Fitting a helical minibinder to QueE

A site that mixes exposed hydrocarbon with charges of both signs poses a chemical problem: a binder must cover the greasy patches without stranding a charged group away from water or a partner. The site here, on 7-carboxy-7-deazaguanine synthase (QueE) from Hyperthermus butylicus, offers prolines and leucines on loops and helices, bordered by arginines and glutamates. Nothing here is measured, and all structures and effects on binding are computed.

Target sequence: MSRSARRKTSALNTVLRVVEVFASIQGEGPFTGTYSVFVRLAGCNLRCPFCDTRYAWSLEAGKPLGVEELVEEIARYEPSLVVITGGEPLLQRHPLNSLVEGLESLGLRVQLETNGILPAPARDEQLWRVYHVVSPKDVPVRVPGAKLHPSWVDYARATGRAWFKFLVANEQHVREVAEYVAKLGIPRSRVYIMPLTPEKLDMKELLELHSRIASLAVKWRLNFSPRLHLLVQLP

Starting binder, 99 residues long: SEFLRLAKIYQRAAERALRKGDYEKAVYYLYLVAELALEKGDLELAIEYLEKAAEIAQRANLRELEARVYELLALVYEALGDKEKAEEYRRKAEEIREG

The two are predicted to dock like this:
Amino acid sequence: MSRSARRKTSALNTVLRVVEVFASIQGEGPFTGTYSVFVRLAGCNLRCPFCDTRYAWSLEAGKPLGVEELVEEIARYEPSLVVITGGEPLLQRHPLNSLVEGLESLGLRVQLETNGILPAPARDEQLWRVYHVVSPKDVPVRVPGAKLHPSWVDYARATGRAWFKFLVANEQHVREVAEYVAKLGIPRSRVYIMPLTPEKLDMKELLELHSRIASLAVKWRLNFSPRLHLLVQLP
Amino acid sequence: SEFLRLAKIYQRAAERALRKGDYEKAVYYLYLVAELALEKGDLELAIEYLEKAAEIAQRANLRELEARVYELLALVYEALGDKEKAEEYRRKAEEIREG
């Protein structure tokens, strides 16, 4: 009985739990300003007090979408960058690797956003080949359980495809970031500080936070990340 | 000063969070106001905001944030030279960390 080679059950029914797919600009980090399609995956291994995407915390918040269907939907936007975010996208690691394979087969650039708790990609994963913006939550903001996996530093060094982005509210936070990255051996060229931005700020408040944190970035010789989508009122 | 302007941003954000019943955000933003006060060297203002944050965290059963607030209160009182209060808050934080 050798009919198993033609069974549809051996074809991967690769499914992602997806909260939303939308076009916007990448407002943060090294790819700021890029026309992007955002894919927000459901599920998170953290419960940050300052999280602005709490609606993505539960896996039940996501609709099941087949990877092939999702690739086709993303491709219709003709993006310059595909940003995979969430919650924590690496909680869905296996189907995420399939999504990345599909997107790369169409020549689409992919960037992952992660809190860095789960390990960096292995060399044999499709995720190895994409860009990563790692946002550790153990320093300075000290979210419990948010320890950065050390493999992300090794991955960044080996590939040059990872950057580290930190939410900061004051100079003490920036000092803590500087000490943290120095201890880990992360070069300043790979480090971004970004203003910890409460919801519902008016434009004056947004500019004051940006101005302060940008000034600190210059003082400490770190890269500055805006929240550009907030400044230009895009999702 | 610019410290006070930034502190007001987080203070108002904490007030908005309280009105929505988001006590976790409220405590976190009050903690940030206290950190900004400390950056300015205003220990008494820092205590004001930290004690408010502690009260909210306790009532809302936000144990991790409550412990974090007590830990900073201990440091601030130590800096003021009030060793009795500093030890009291250290003990309170340790009780939460062990439970």
């Amino acid at each position: 009985m050798s009919r198993s080679a033609r069974r549809k059950t051996s074809a991967l029914n690769t499914v992602l739990r997806v909260v939303e797919v939308f076009a916007s600009i990448q407002g943060e980090g090294p790819f700021t300003g890029t026309y992007s399609v955002f894919v927000r995956l459901a599920g998170c291994n953290l419960r940050c007090p300052f999280c602005d995407t709490r609606y993505a915390w539960s896996l039940e918040a996501g609709k099941p979408l087949g990877v092939e269907e999702l690739v086709e939907e993303i491709a219709r936007y003709e993006p310059s960058l595909v940003v995979i975010t969430g919650g924590e996208p690496l909680l869905q690691r296996h189907p995420l690797n399939s999504l990345v394979e599909g997107l790369e087969s169409l020549g689409l650039r992919v960037q992952l956003e992660t809190n860095g708790i789960l390990p960096a990609p292995a060399r044999d994963e499709q995720l190895w080949r994409v860009y990563h913006v790692v946002s550790p939550k153990d320093v300075p903001v000290r979210v419990p359980g948010a320890k950065l996996h050390p493999s992300w530093v090794d991955y960044a060094r080996a590939t040059g495809r990872a950057w580290f982005k930190f939410l900061v509210a004051n100079e003490q936070h920036v000092r803590e970031v500087a000490e943290y990255v120095a201890k880990l051996g992360i070069p300043r060229s790979r480090v971004y500080i970004m203003p910890l931005t409460p919801e519902k700020l008016d434009m004056k408040e947004l500019l004051e936070l940006h101005s302060r944190i940008a000034s600190l970035a210059v003082k400490w010789r770190l890269n500055f990340s805006p929240r550009l989508h907030l400044l230009v009122q895009l999702p | 000063s610019e410290f006070l302007r930034l502190a007001k941003i987080y203070q108002r954000a904490a007030e908005r969070a309280l009105r929505k019943g988001d006590y976790e955000k409220a405590v976190y933003y009050l903690y940030l106001v206290a950190e900004l006060a400390l950056e300015k060297g205003d220990l008494e203002l820092a205590i004001e905001y930290l004690e408010k944050a502690a009260e909210i965290a306790q009532r809302a059963n936000l144990r991790e944030l409550e412990a974090r607030v007590y830990e900073l209160l201990a440091l601030v009182y130590e800096a003021l030279g009030d060793k009795e209060k500093a030890e009291e808050y250290r003990r309170k934080a340790e009780e939460i960390r062990e439970g």

The binder's first two helices supply most of the modelled interface, while its fourth reaches a neighbouring target loop. Each round mutates the current lead, meaning the best binder so far, and is judged against it.

Round 1 tries Phe3Tyr/Leu75Arg. Phe3, on the first helix, only grazes target Arg212, and Leu75, on the fourth, has no lasting contact with the target. Predicted stability is about the same, so the starting design remains the current lead. Neither new side chain holds a target contact, which suggests that the tyrosine's added hydroxyl finds no partner there.

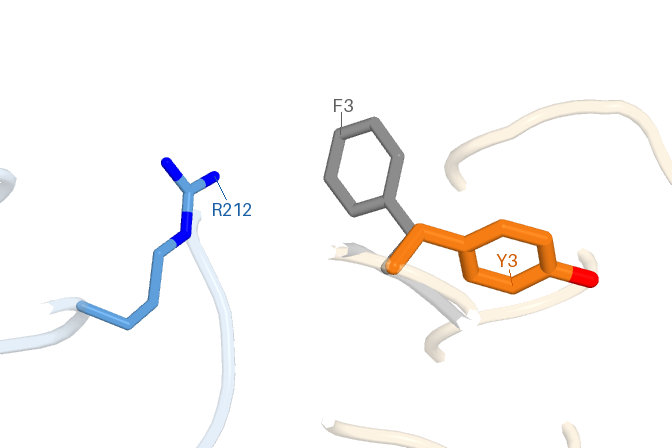
Phe3Tyr beside target Arg212, with the old side chain in gray, the new one in orange and the target in blue. In every panel, a dashed line is a polar contact in that particular model; the discussion ignores those that don't recur across predictions.

Round 2 makes Ile9Val/Leu75Arg. Ile9, on the first helix, rests against target Leu201, Glu205 and Leu209. The pair is predicted to leave stability essentially unchanged and is not kept. Valine, one carbon smaller, loses target Leu209 but retains the other contacts, which may be enough to cover this patch.

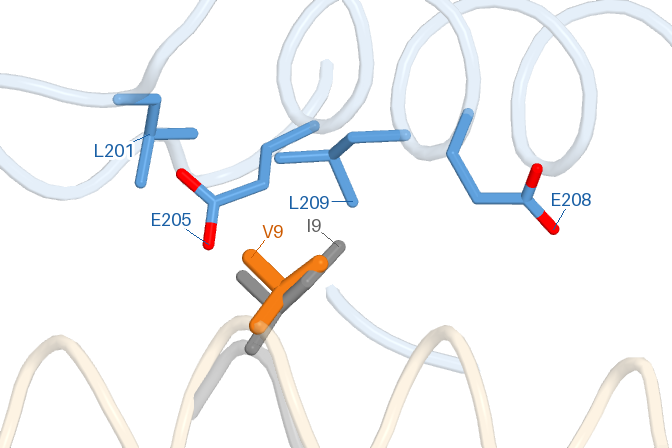
Ile9Val with target Leu201, Glu205, Glu208 and Leu209.

Round 3 tests Leu75Glu alone, replacing a leucine that has no steady target partner. This mutation is predicted to stabilize the complex, and it enters the current lead. The glutamate has no steady partner either, so direct contacts do not explain the gain. A longer-range electrostatic effect or a change within the binder is possible.

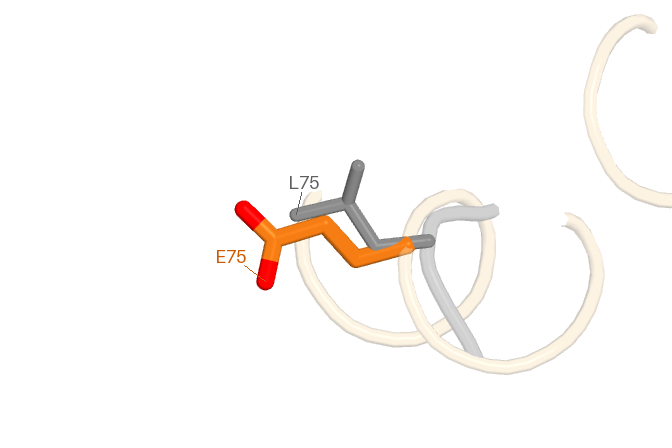
Leu75Glu, with no target residue near enough to be drawn.

Round 4 introduces Arg5Lys/Glu75Arg. Arg5, on the first helix, lies against target Glu208 and forms a salt bridge with it. The prediction hardly moves, and the current lead stands. Lysine keeps the bridge and also touches the like-charged target Arg212, while binder Arg75 stays out of contact. Either positive side chain seems able to serve at position 5.

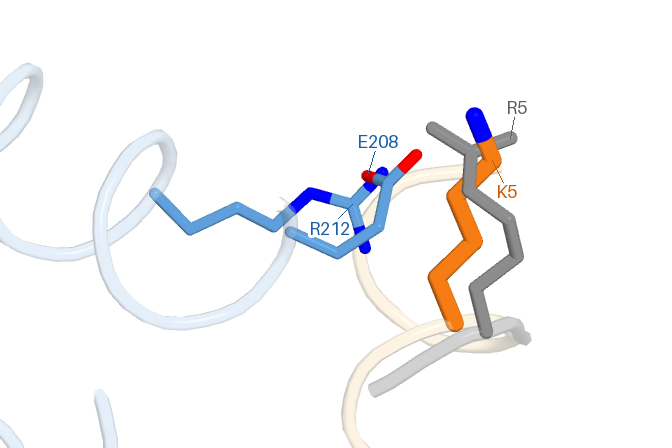
Arg5Lys with target Glu208 and Arg212.

In round 5 the mutations are Lys20Glu/Glu75Arg. Lys20, on the first helix, sits near another positive charge, target Lys200. Together they are predicted to destabilize the complex slightly and are dropped. Binder Glu20 does form a salt bridge with target Lys200, so the local contacts do not account for the loss. Exposed bridges often earn little because water already solvates both charges, and the change at position 75 may outweigh this one.

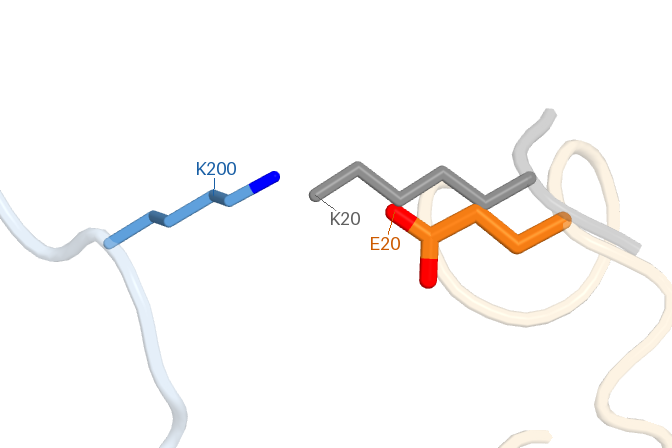
Lys20Glu with target Lys200.

Round 6 brings Leu36Met/Glu75Arg. Leu36, on the second helix, brushes target Ala169 and Asn170. A slight destabilization is predicted, and neither mutation is kept. Methionine settles against target Asn170, but binder Glu35 loses its hydrogen bond to that residue, and binder Glu39 loses its links to the target's Glu171 backbone and Arg212. The longer side chain may disturb this polar network, though its effect cannot be separated from that of Glu75Arg.

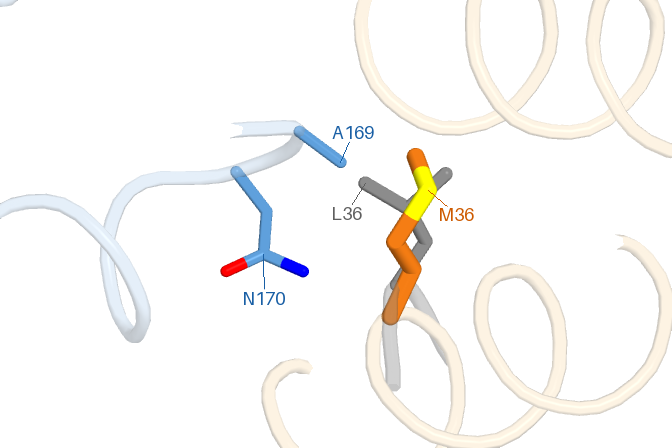
Leu36Met with target Ala169 and Asn170.

Round 7 applies Leu72Trp/Glu75Arg to fourth-helix residues that have no lasting target contact. The combination is predicted to destabilize the complex and is discarded. Neither replacement engages the target, and binder Arg68 loses its hydrogen bond to the backbone of target Val141. Perhaps the bulky indole shifts the way this helix sits.

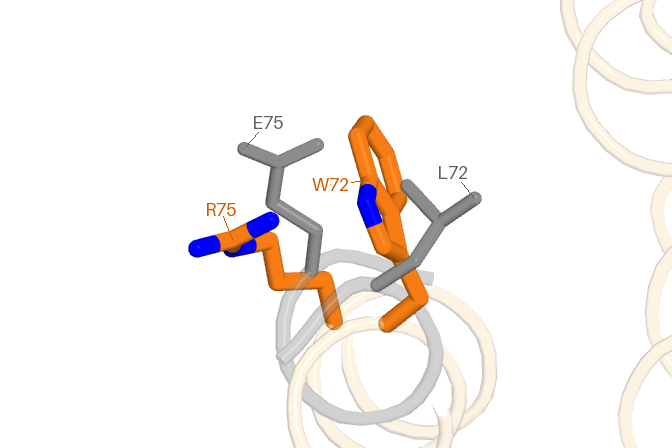
Leu72Trp/Glu75Arg, with no target residue close enough to appear.

Round 8 examines Arg68Glu/Glu75Arg. From the fourth helix, Arg68 donates hydrogen bonds to the backbone of target Val141 and Arg142. The complex is predicted to be slightly less stable, so the current lead is retained. Glu68 leans on target Arg142 without forming a salt bridge. A carboxylate cannot donate the lost hydrogen bonds, and it apparently offers little in exchange, although position 75 again complicates the reading.

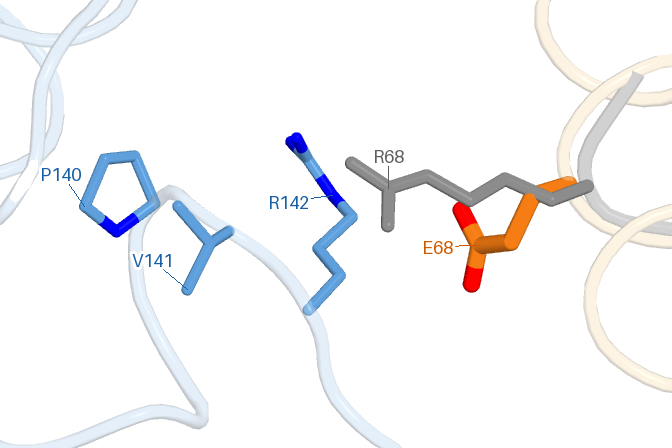
Arg68Glu with target Pro140, Val141 and Arg142.

Round 9 combines Glu24Asp/Glu75Arg. Glu24, early in the second helix, touches target Pro49. The pair is predicted to stabilize the complex slightly, and both mutations pass into the current lead. Asp24 still meets the proline and forms a salt bridge with target Arg54, while binder Asp22 gives up its own bridge to that arginine. The shorter acid may hold its charge in place more economically, but this round does not isolate it.

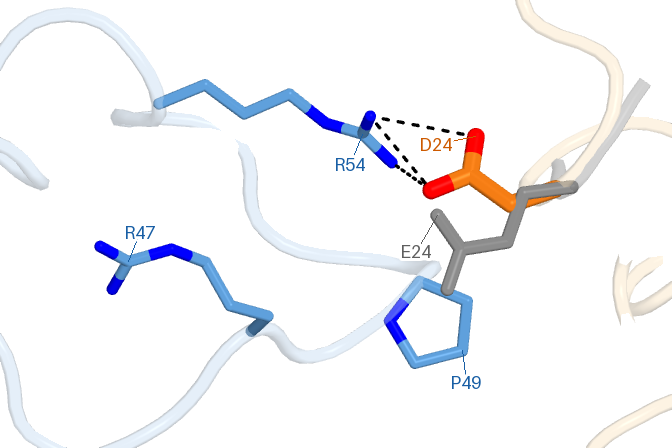
Glu24Asp with target Arg47, Pro49 and Arg54.

Round 10 makes Leu6Met/Asp24Glu. Leu6, on the first helix, nestles against target Leu209 and Arg212, while Asp24 engages target Pro49 and Arg54. No clear change in stability is predicted, and the current lead stays. Methionine keeps the leucine's contacts and adds target Glu208, and glutamate preserves those of the aspartate. The bridge to target Arg54 therefore does not seem to require the shorter acid.

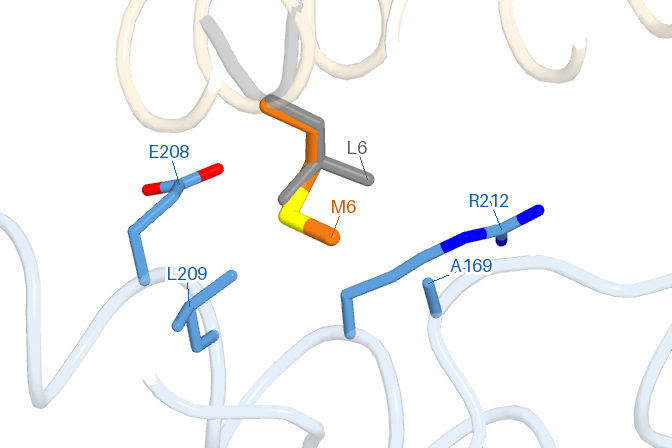
Leu6Met with target Ala169, Glu208, Leu209 and Arg212.

Round 11 tries Phe3Met/Asp24Glu. In the current lead Phe3 has no persistent target contact, and Asp24 has the partners just described. These mutations are predicted to destabilize the complex, though with some doubt, and are left behind. Glu24 keeps its bridge, but Met3 skims target Arg212 while binder Glu2 loses its packing and salt bridge there. A disturbance at the start of the first helix is one plausible cause.

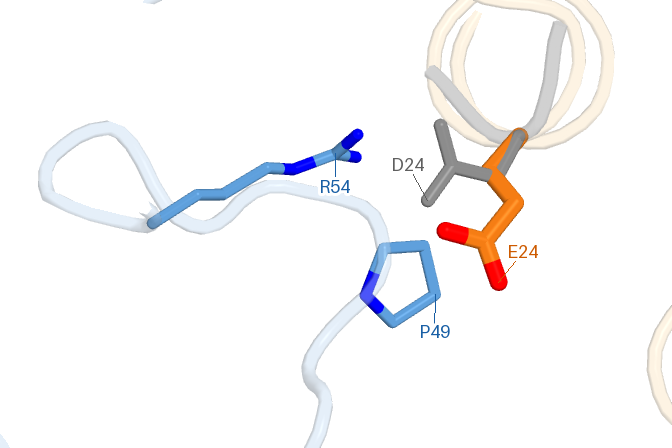
Asp24Glu with target Pro49 and Arg54.

Round 12 introduces Lys8Glu/Glu15Lys/Arg68Leu/Glu71Asp, spread over the first and fourth helices. Of the old residues only Arg68 engages the target, lying against Arg142 and hydrogen bonding to the backbone there and at Val141. The set is predicted to stabilize the complex and yields a new current lead. Leu68 packs against target Arg142, which gains a salt bridge with binder Glu35 as well as a like-charged neighbour in binder Arg75. The other new residues have no steady target contact. Replacing a positive side chain with hydrocarbon may free the target arginine to pair up, but no single mutation can take the credit.

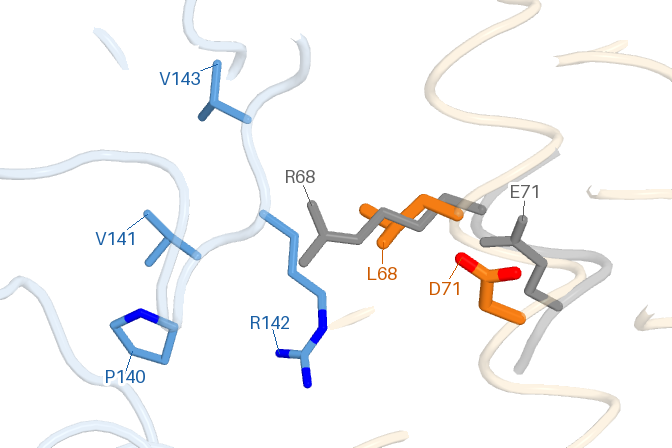
Arg68Leu/Glu71Asp with target Pro140, Val141, Arg142 and Val143.

Round 13 tests Leu68Asp alone, replacing the leucine that rests on target Arg142. It is predicted to destabilize the complex, so leucine stays. Aspartate holds no target contact, and the bridge from binder Glu35 to target Arg142 disappears. Taken with the earlier glutamate, this suggests that covering the arginine's hydrocarbon stem matters more at position 68 than offering an opposite charge.

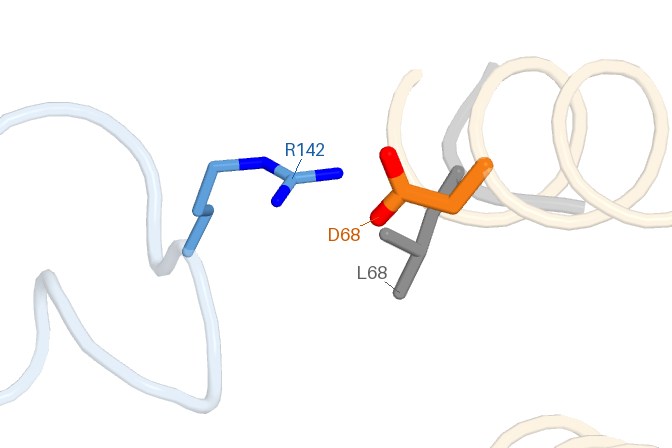
Leu68Asp with target Arg142.

Round 14 makes Glu64Met on the fourth helix, where the glutamate lies against target Pro144. Predicted stability is much the same, and the mutation is not adopted. Methionine touches the same proline, so either side chain apparently supplies enough hydrocarbon. Elsewhere, binder Arg75 gains a hydrogen bond to target Gln172, while binder Glu39 loses its hold on target Glu171 and Gln172.

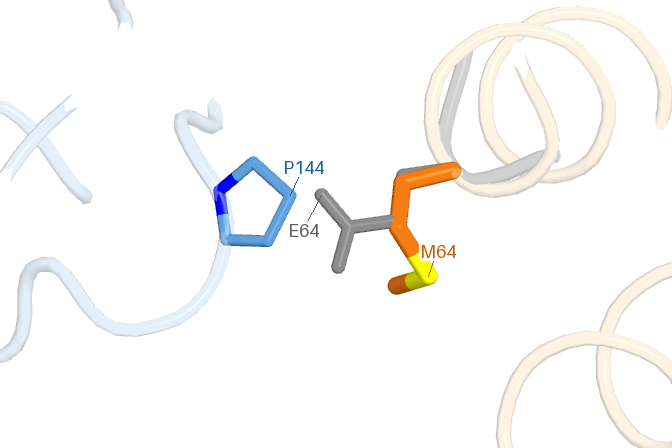
Glu64Met with target Pro144.

The best design overall comes from round 12. It carries Lys8Glu/Glu15Lys/Glu24Asp/Arg68Leu/Glu71Asp/Leu75Arg and is predicted to form a far more stable complex than the starting binder, with a confidently modelled interface.

Final sequence: SEFLRLAEIYQRAAKRALRKGDYDKAVYYLYLVAELALEKGDLELAIEYLEKAAEIAQRANLRELEALVYDLLARVYEALGDKEKAEEYRRKAEEIREG

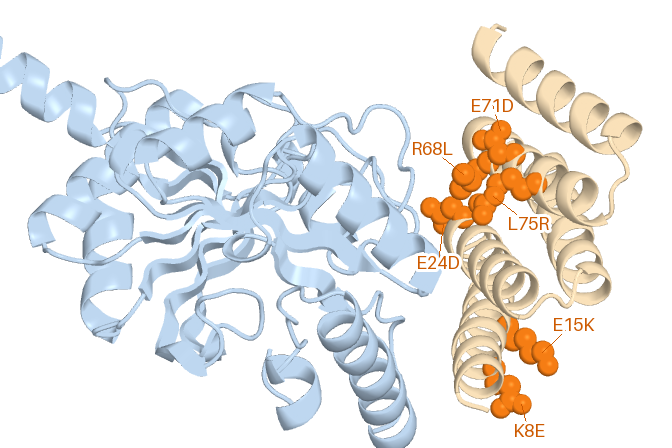
The whole final complex, with the target in pale blue, the binder in pale orange and the side chains that differ from the start as orange spheres.

The predictions favor a binder with a nonpolar centre. Binder Leu6 and Ile9 cover target Leu209 and Leu201, with methionine and valine, respectively, apparently tolerated. Binder Tyr10, Ala13, Tyr28, Tyr29 and Leu32 cover target Pro49, Phe50, Ala169, Leu196 and Pro198, although no round tests them. Around this centre, the favored design places positive side chains at positions 5 and 12 for target Glu208 and Glu205, and at 20 and 25 for target Glu199. It places acids at 24 for target Arg54, at 35 for target Arg142, and at 2 and 39 for target Arg212.

At binder position 68 the predictions favor a nonpolar side chain such as leucine over an acid. At position 75 they prefer glutamate to leucine, while the arginine carried forward is never tested alone. Less certainly, because each comes with a second mutation, they argue against tryptophan at 72, methionine at 3 or 36, and glutamate at 20. A new contact on this target is best judged by whether the surrounding polar network survives it.